The starting design was a 94-residue minibinder that lay with two of its helices against the target, a glutaredoxin family protein from Actinomycetes. All structures and binding outcomes described here were predicted computationally, and none was measured.

Target sequence: MPAALPRIVLVGKPGCHLCEAARATVARVAADTGEEWVEHSILDDQQLHERYWERIPVLLVDGVQVDYWHVDEQRMRAALARGRRL

Starting binder sequence: PSEEEKEEIYDLLKEIGDKMRARLRRAKSKRSRARIKRILEILIYMIDTLAEYLDPAELRRALERADSLSDEEILRMIEEIAREAERRKRAAAQ

Structure prediction before any mutation:
């Protein structure tokens, strides 16, 4: 069954302490809201590295950067709520 | 610090970071780029390790002055803020 693309994307890398904290927040909010999410590593994608290396972890919702370094749960929830209308 | 104070600290660090990233995009010399990258590294360290010991008033002052200071002056100011936060953290651990 084809899956819709996840609305939630976390860009980070392995061994990143801030990324682990962000991952925990993203996982919790995704579970609470019923949204799927995916994580990408800047080590695996040169374009992501060039764009985000100094900002990881970066949270995107519906392709828009919502937060970086520290992911604020309320800001993430607000972004998810806004996207549903469109 | 309260949850609201923590959120203010994170937002202030991100605003300073945004200004530094804008400077990095414009910086041409290797020395200037290295200083700006060092500032960004310290900001990340502050978020990761020192957030509970940072004073938002010091960060607000740094943000207000960032547009008028050189990269070197900003680096010294950010280093001093980090050193003071580390002292507070060490004192709390004793």
């Amino acid at each position: 069954m084809p899956a819709a693309l996840p609305r939630i994307v976390l860009v980070g890398k392995p061994g990143c302490h801030l990324c682990e904290a962000a991952r925990a927040t993203v996982a919790r909010v995704a579970a609470d809201t019923g949204e799927e999410w995916v994580e990408h590593s800047i080590l695996d994608d040169q374009q992501l590295h060039e764009r985000y290396w100094e900002r990881i972890p970066v949270l995107l919702v519906d392709g828009v950067q919502v937060d970086y370094w520290h992911v604020d749960e309320q800001r993430m929830r607000a972004a998810l709520a806004r996207g549903r209308r469109l | 610090p309260s949850e609201e104070e923590k959120e203010e600290i994170y937002d202030l660090l991100k605003e300073i970071g945004d200004k530094m990233r804008a400077r990095l995009r414009r910086a041409k010399s290797k020395r200037s780029r290295a200083r700006i990258k060092r500032i960004l590294e310290i900001l990340i360290y502050m978020i990761d390790t020192l957030a509970e010991y940072l004073d938002p008033a010091e960060l607000r002052r740094a943000l207000e002055r960032a547009d008028s200071l050189s990269d070197e002056e900003i680096l010294r100011m950010i280093e001093e803020i980090a050193r003071e936060a580390e002292r507070r953290k060490r004192a709390a651990a004793q």

The binder's first helix made largely polar contacts. Its Asp11 and Lys14 formed salt bridges with target Arg75 and Asp67, respectively, its Asp18 and Arg21 hydrogen-bonded to target Tyr68, and its Tyr10 rested against target His70. The second helix presented a more hydrophobic face, gathering Leu40, Leu43, Ile44 and Ile47 around target Trp69. On either side of this cluster, binder Lys37 met target Trp53, and binder Asp48 met target His17 and Leu18.

Binding to the target was first assessed for Asp11Phe+Lys14Glu+Gly17Asn, and this variant was predicted to bind far less strongly than the starting design. It could not be placed reliably on the target. The mutations removed the binder's charge partner for target Arg75, set an acid opposite target Asp67, and added bulk where glycine had grazed target Trp69. Any of these could have contributed, and the starting design remained the parent sequence.

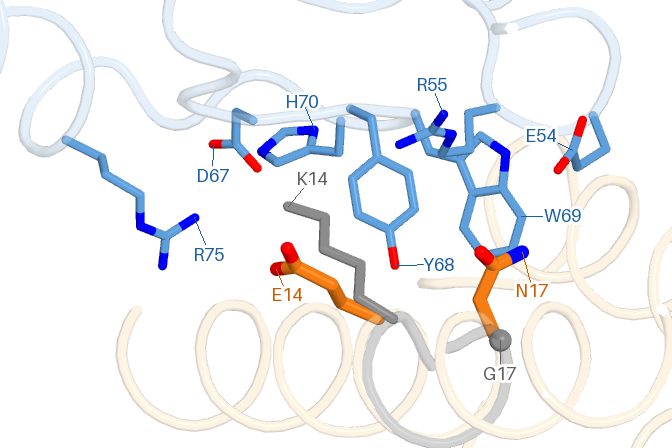
Lys14Glu and Gly17Asn laid onto the starting pose, with old side chains in gray, new ones in orange, and target residues, including Asp67, Tyr68 and Trp69, in blue. In every panel, a dashed line is a polar contact in that particular model; the description keeps to bonds found in a majority of the models.

Tyr10Gln+Lys14Met+Arg21Trp was evaluated next and greatly hurt predicted binding. In the parent sequence, the tyrosine had touched target His70, the lysine had paired with target Asp67, and the arginine had lain across target Glu54, Arg55 and Tyr68. No dependable arrangement emerged for the variant, and the loss could not be apportioned among its mutations.

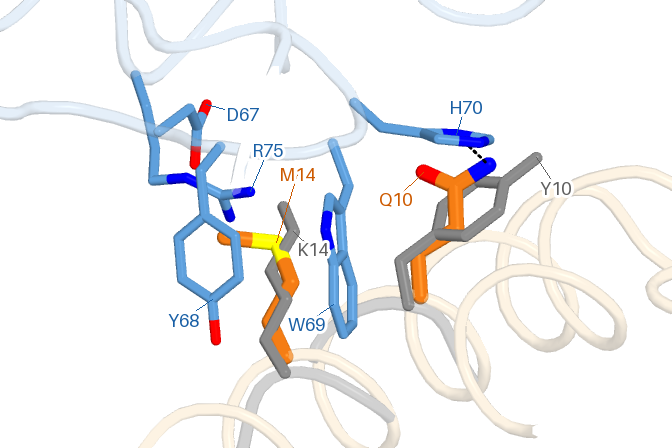
Lys14Met and Tyr10Gln near target Asp67, Tyr68 and His70.

Compared with the parent sequence, Lys14Met alone was predicted to be much the weaker binder. Besides its salt bridge, the lysine had packed against target Tyr68 and His70 and hydrogen-bonded to the backbone of the latter. Methionine has similar length but no ammonium group, so the lack of a convincing complex suggested that the polar contacts mattered.

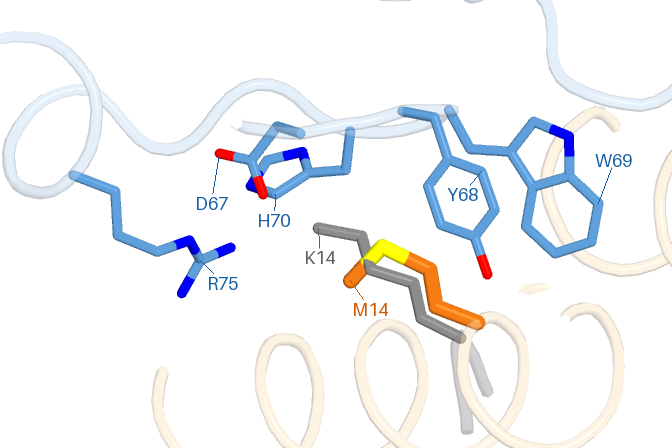
Lys14Met beside target Asp67, Tyr68 and His70.

When Lys14Asn was assessed, the variant was computed to bind far less strongly than the parent sequence. Its position on the target was uncertain. Asparagine can donate hydrogen bonds, but it is neutral and probably too short to replace the lysine's links to target Asp67 and the His70 backbone.

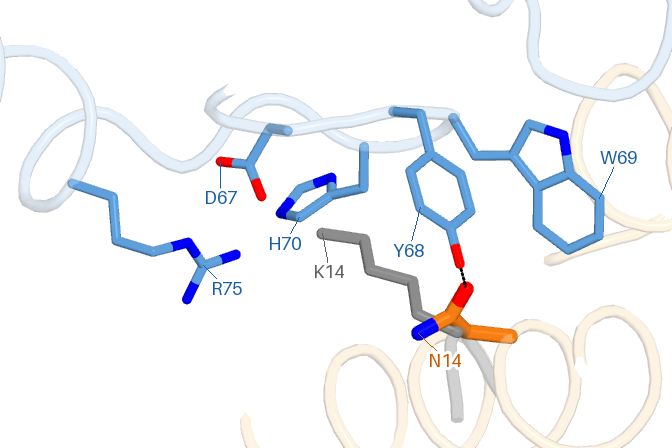
Lys14Asn with target Asp67, His70 and Arg75.

Binding was then modelled for Asp48Leu, which impaired it severely. The aspartate had hydrogen-bonded to target His17 while resting against that residue and target Leu18. Leucine cannot make this bond, which may explain the loss, although the variant yielded no trustworthy pose to inspect.

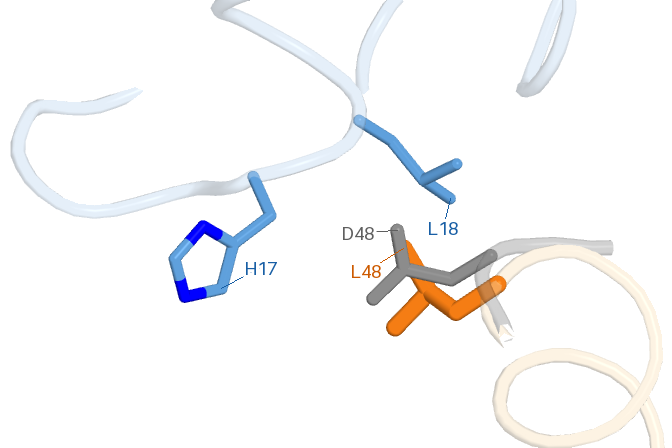
Asp48Leu next to target His17 and Leu18.

Against the parent sequence, Lys14Arg+Arg21Lys+Lys37Glu was expected to be the weaker binder by a wide margin. No well-defined complex was obtained. The first two mutations preserved charge but changed the groups facing target Asp67 and Tyr68, while the third brought an acid to the neighbourhood of target Trp53 and Glu54. Their separate effects were unresolved.

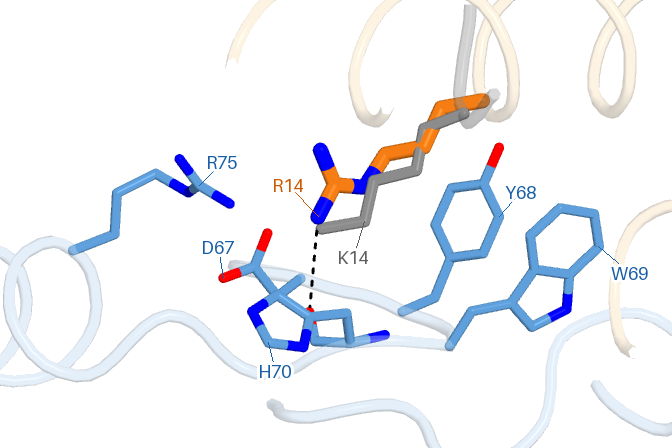
Lys14Arg opposite target Asp67, Tyr68 and His70.

Assessment of Lys14Ile gave a variant predicted to bind far less strongly than the parent sequence. It too lacked a reliable placement. A short, branched hydrocarbon can neither pair with target Asp67 nor bond to the target backbone, which again pointed to the importance of the lysine's charged tip.

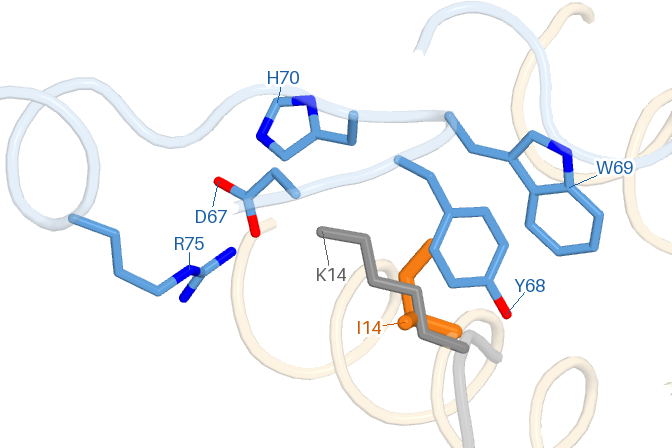
Lys14Ile among target Asp67, Tyr68, Trp69 and His70.

Gly17Met, evaluated singly, sharply reduced computed binding. The glycine had only brushed target Trp69, but so slight a contact need not imply spare room. Methionine may have crowded the target where the helix passed close to it, though no credible pose was available to confirm this.

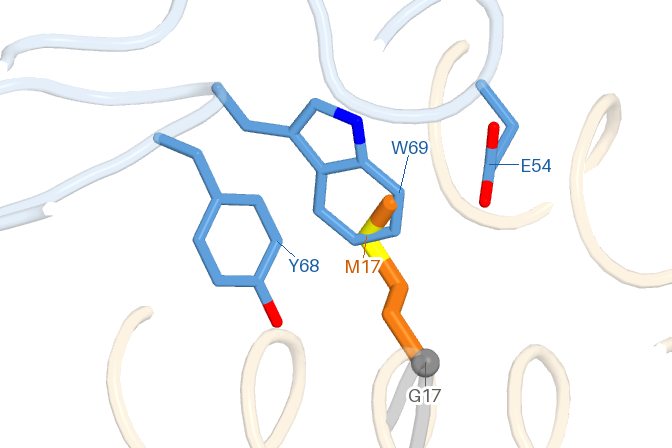
Gly17Met laid onto the starting pose, with target Glu54, Tyr68 and Trp69.

Relative to the parent sequence, Arg21Gln was predicted to be the stronger binder. The arginine had held its positive charge close to target Arg55, whereas glutamine hydrogen-bonded to that residue and still packed against it. Binder Asp18 also gained packing and a backbone hydrogen bond with target Tyr68. Relief of the repulsion plausibly outweighed losing the arginine's contacts with target Glu54 and Tyr68. This variant became the parent sequence.

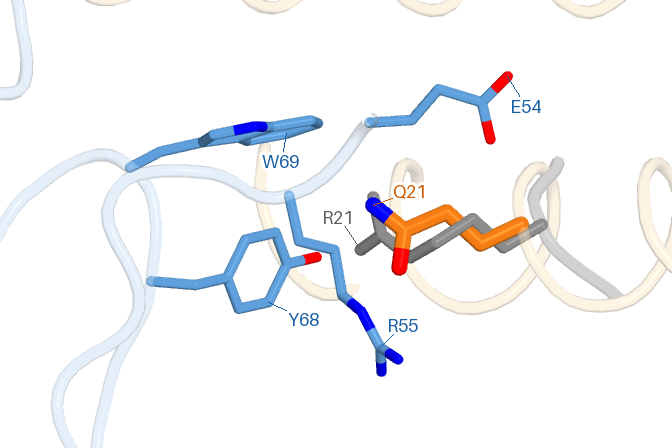
Arg21Gln with target Glu54, Arg55 and Tyr68.

Binding was assessed for Lys14Tyr, and the variant was modelled as binding far less strongly than the new parent sequence. Its docking was poorly defined. An aromatic ring offers packing surface, but this apparently could not compensate for the lysine's salt bridge to target Asp67 and hydrogen bond to the target His70 backbone.

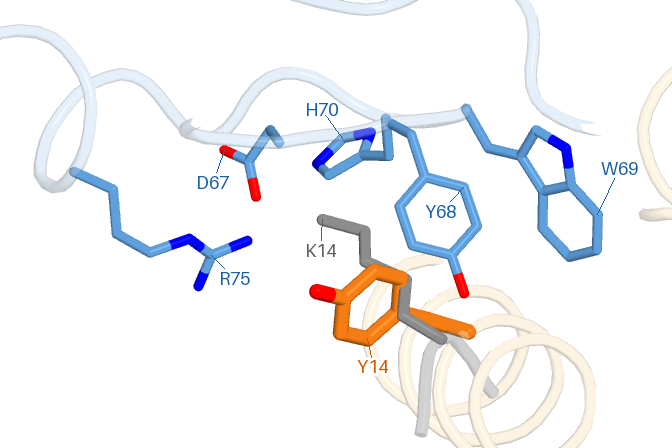
Lys14Tyr facing target Asp67, Tyr68 and His70.

On evaluation, Tyr10Arg+Asp18Glu+Lys37Trp hurt predicted binding badly. The original residues had engaged target His70, Tyr68 and Trp53, respectively, so changes were spread across the interface. With no secure placement for the variant, no single mutation could be blamed.

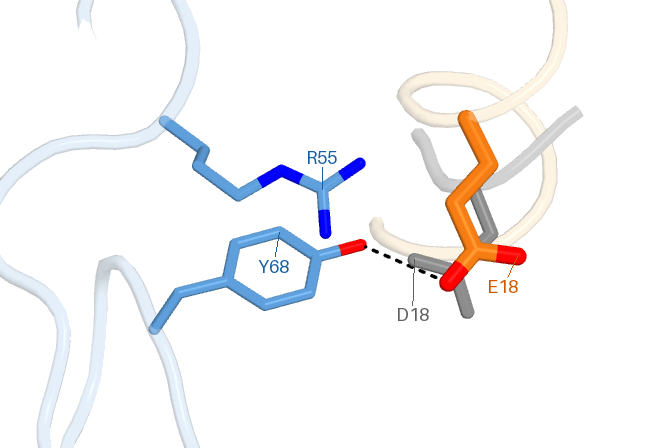
Asp18Glu near target Arg55 and Tyr68.

Versus the parent sequence, Asp18Asn+Leu24Met+Leu40Ile was predicted to be about an equally good binder. Asparagine retained the aspartate's hydrogen bonding to target Tyr68, though not its packing, and isoleucine kept the leucine's contacts with target Glu54 and Trp69. Binder Leu24 had touched target Glu54, whereas methionine found no lasting partner. The main interactions thus seemed to survive, but the mutations were not carried forward.

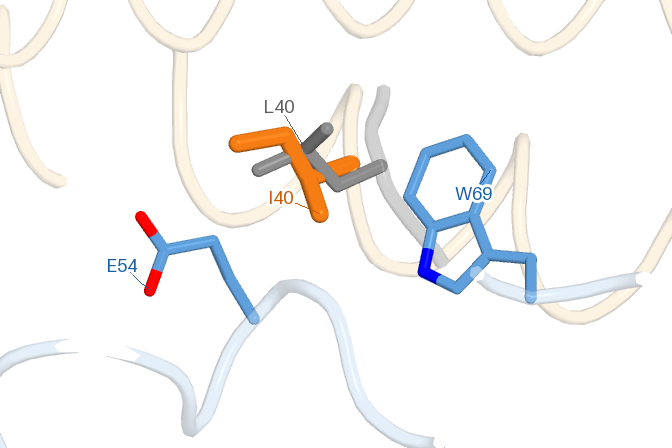
Leu40Ile beside target Glu54 and Trp69.

The Ile44Arg variant was assessed next and was predicted to bind far more strongly than the parent sequence. Isoleucine had contacted only target Trp69. Arginine kept that contact, extended to target Leu18 and Ile56, and hydrogen-bonded to the Ile56 backbone. Its aliphatic stem apparently served the hydrophobic cluster while its polar end added an anchor. Elsewhere, binder Gln21 gained a hydrogen bond to target Tyr68 as binder Asp18 lost its packing there, and binder Glu41 replaced Lys37 against target Trp53. The variant was adopted as the parent sequence.

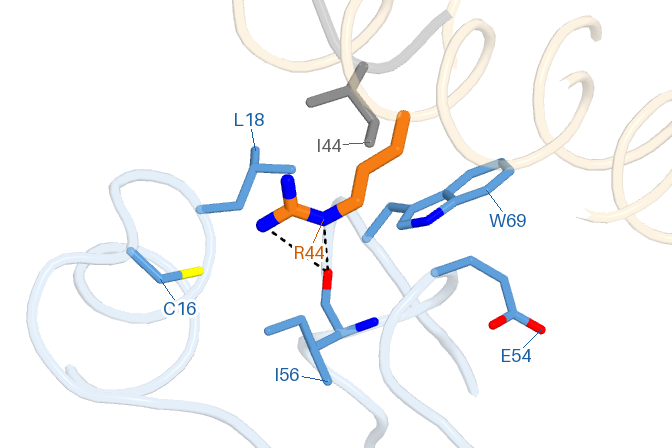
Ile44Arg among target Leu18, Ile56 and Trp69.

Binding was computed for Asp18Glu on its own, which weakened it. Glutamate still hydrogen-bonded to target Tyr68 and now packed against it, but the backbone hydrogen bond between the two positions disappeared. The extra methylene probably disturbed that geometry, and a new bond from binder Arg44 to the backbone of target Trp53 did not make up the difference.

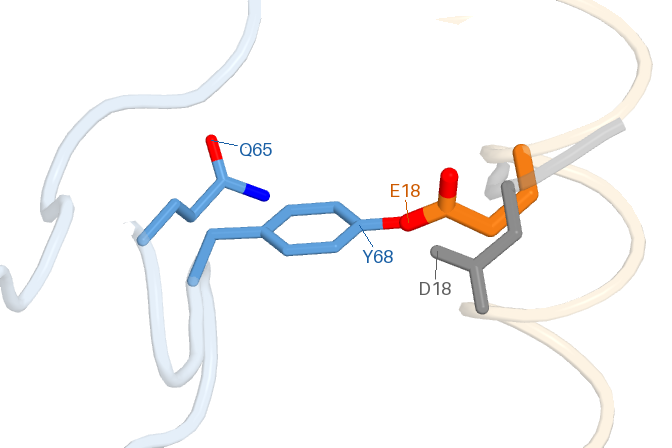
Asp18Glu with target Gln65 and Tyr68.

Set against the parent sequence, Tyr10Phe+Leu24Ile+Ile47Val was expected to be the stronger binder. Phenylalanine lay against target His70 as tyrosine had, and valine preserved the packing with target Leu18 and Trp69. Binder position 24 gave up a faint contact with target Glu54, while binder Lys37 returned to target Trp53. These small shifts did not clearly explain the gain. All three mutations entered the parent sequence together.

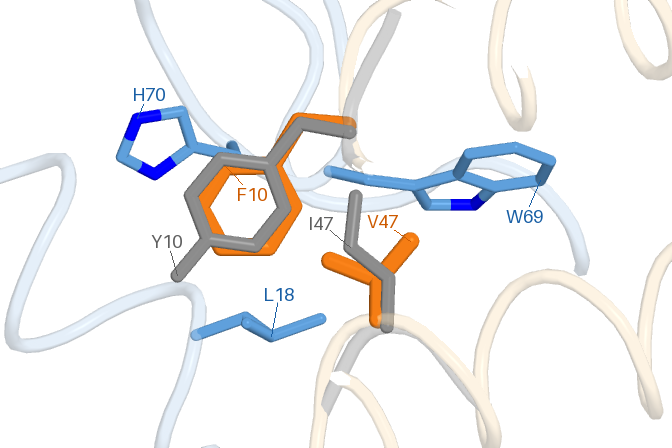
Ile47Val and Tyr10Phe with target Leu18, Trp69 and His70.

When Asp11Asn was assessed, the variant was predicted to bind less strongly than this parent sequence. The salt bridge to target Arg75 became a hydrogen bond, suggesting that the negative charge was useful here. Binder Lys14 also gained packing against target Asp67, while binder Arg44 lost its packing against target Ile56.

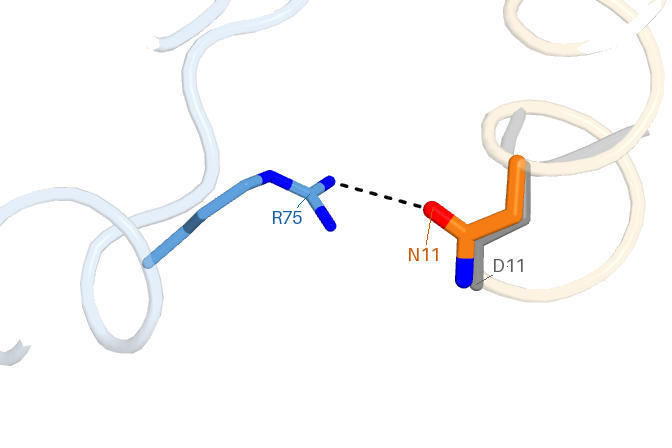
Asp11Asn opposite target Arg75.

Glu41Gln was evaluated and neither helped nor hurt modelled binding appreciably. Both side chains rested against target Trp53, a contact that presumably depended more on their shared shape than on charge. The parent sequence kept its glutamate.

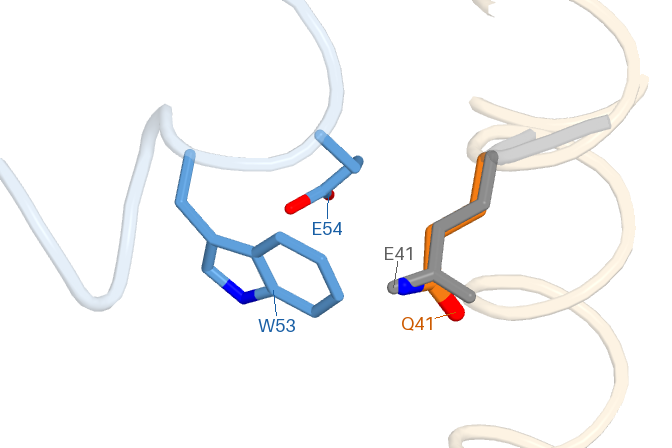
Glu41Gln next to target Trp53 and Glu54.

In comparison with the parent sequence, Arg44Lys was predicted to be a far weaker binder. Lysine still touched target Leu18 and Trp69 and bonded to the target Ile56 backbone, but no longer packed against Ile56. Positive charge and a hydrogen bond therefore seemed insufficient, and arginine's broad, flat guanidinium group probably filled this site better.

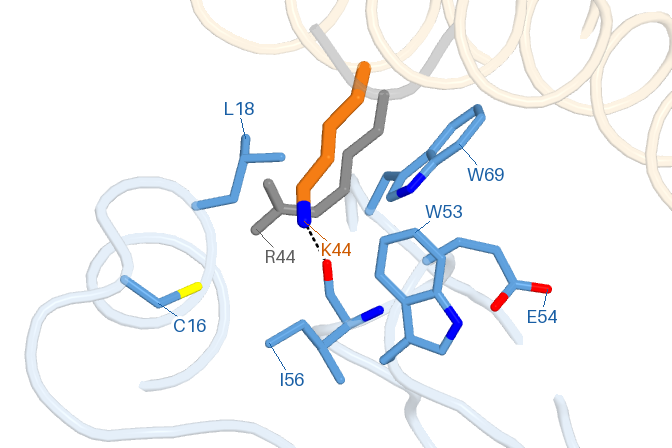
Arg44Lys among target Leu18, Ile56 and Trp69.

Binding was assessed for Leu40Gly, and the variant was computed to bind far less strongly than the parent sequence. Leucine had packed against target Glu54 and Trp69, whereas glycine merely skimmed Glu54. Binder Phe10 and Lys14 now touched target Trp69, and binder Lys37 paired with target Glu54. However, binder Asp11 lost its salt bridge to target Arg75, and binder Lys14 its bond to the target His70 backbone. Glycine probably left a cavity, and perhaps loosened the helix, allowing the interface to shift.

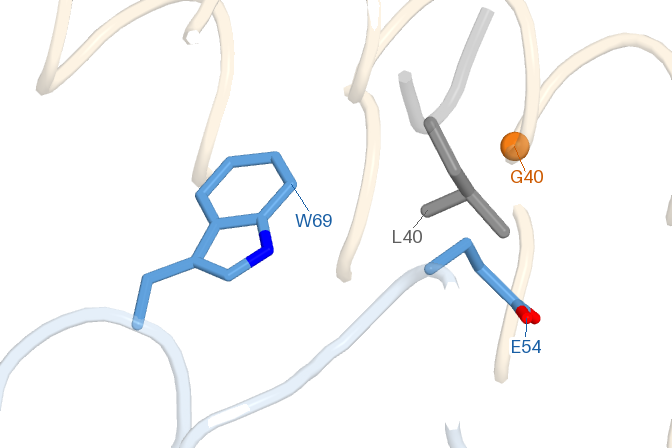
Leu40Gly beside target Glu54 and Trp69.

The best design overall carried Tyr10Phe+Arg21Gln+Leu24Ile+Ile44Arg+Ile47Val. It was predicted to bind far more strongly than the starting design, and its interface was modelled with confidence.

Final binder sequence: PSEEEKEEIFDLLKEIGDKMQARIRRAKSKRSRARIKRILEILRYMVDTLAEYLDPAELRRALERADSLSDEEILRMIEEIAREAERRKRAAAQ

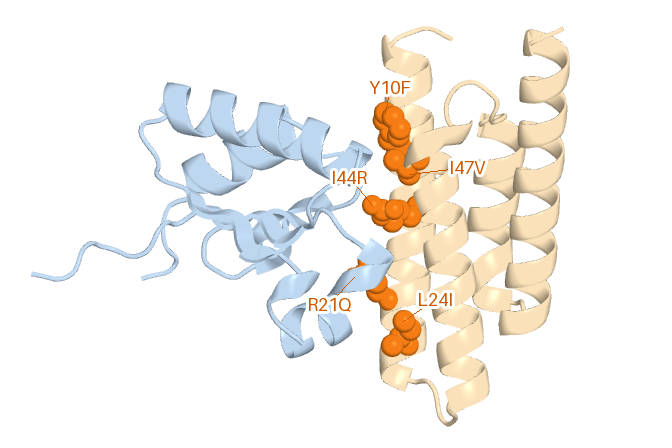
The whole final complex, with the target in pale blue, the binder in pale orange, and side chains that differ from the starting design as orange spheres.

Taken together, the predictions favored a first helix whose polar groups closely matched the target in charge and reach. Binder Lys14 engaged target Asp67 and the His70 backbone, and every variant that replaced it fared far worse, although arginine was tried only alongside other mutations. Binder position 11 did better with aspartate than with asparagine opposite target Arg75, and position 21 did better with neutral glutamine than with arginine beside target Arg55. At binder position 18, a short hydrogen-bonding side chain suited target Tyr68, with aspartate preferred to glutamate and asparagine tolerated within a combined variant.

On the second helix, the predictions favored hydrophobic side chains at binder positions 40, 43 and 47 around target Trp69, together with Arg44 reaching to target Leu18 and Ile56. Binder position 41 accepted either glutamate or glutamine against target Trp53, while the binder's Phe10, Ile24 and Val47 were supported only as a set. The changes to avoid in the binder, judged by predicted binding, were above all replacing Lys14, putting a side chain as large as methionine at Gly17, stripping the side chain from Leu40, exchanging Arg44 for lysine, and substituting leucine for Asp48.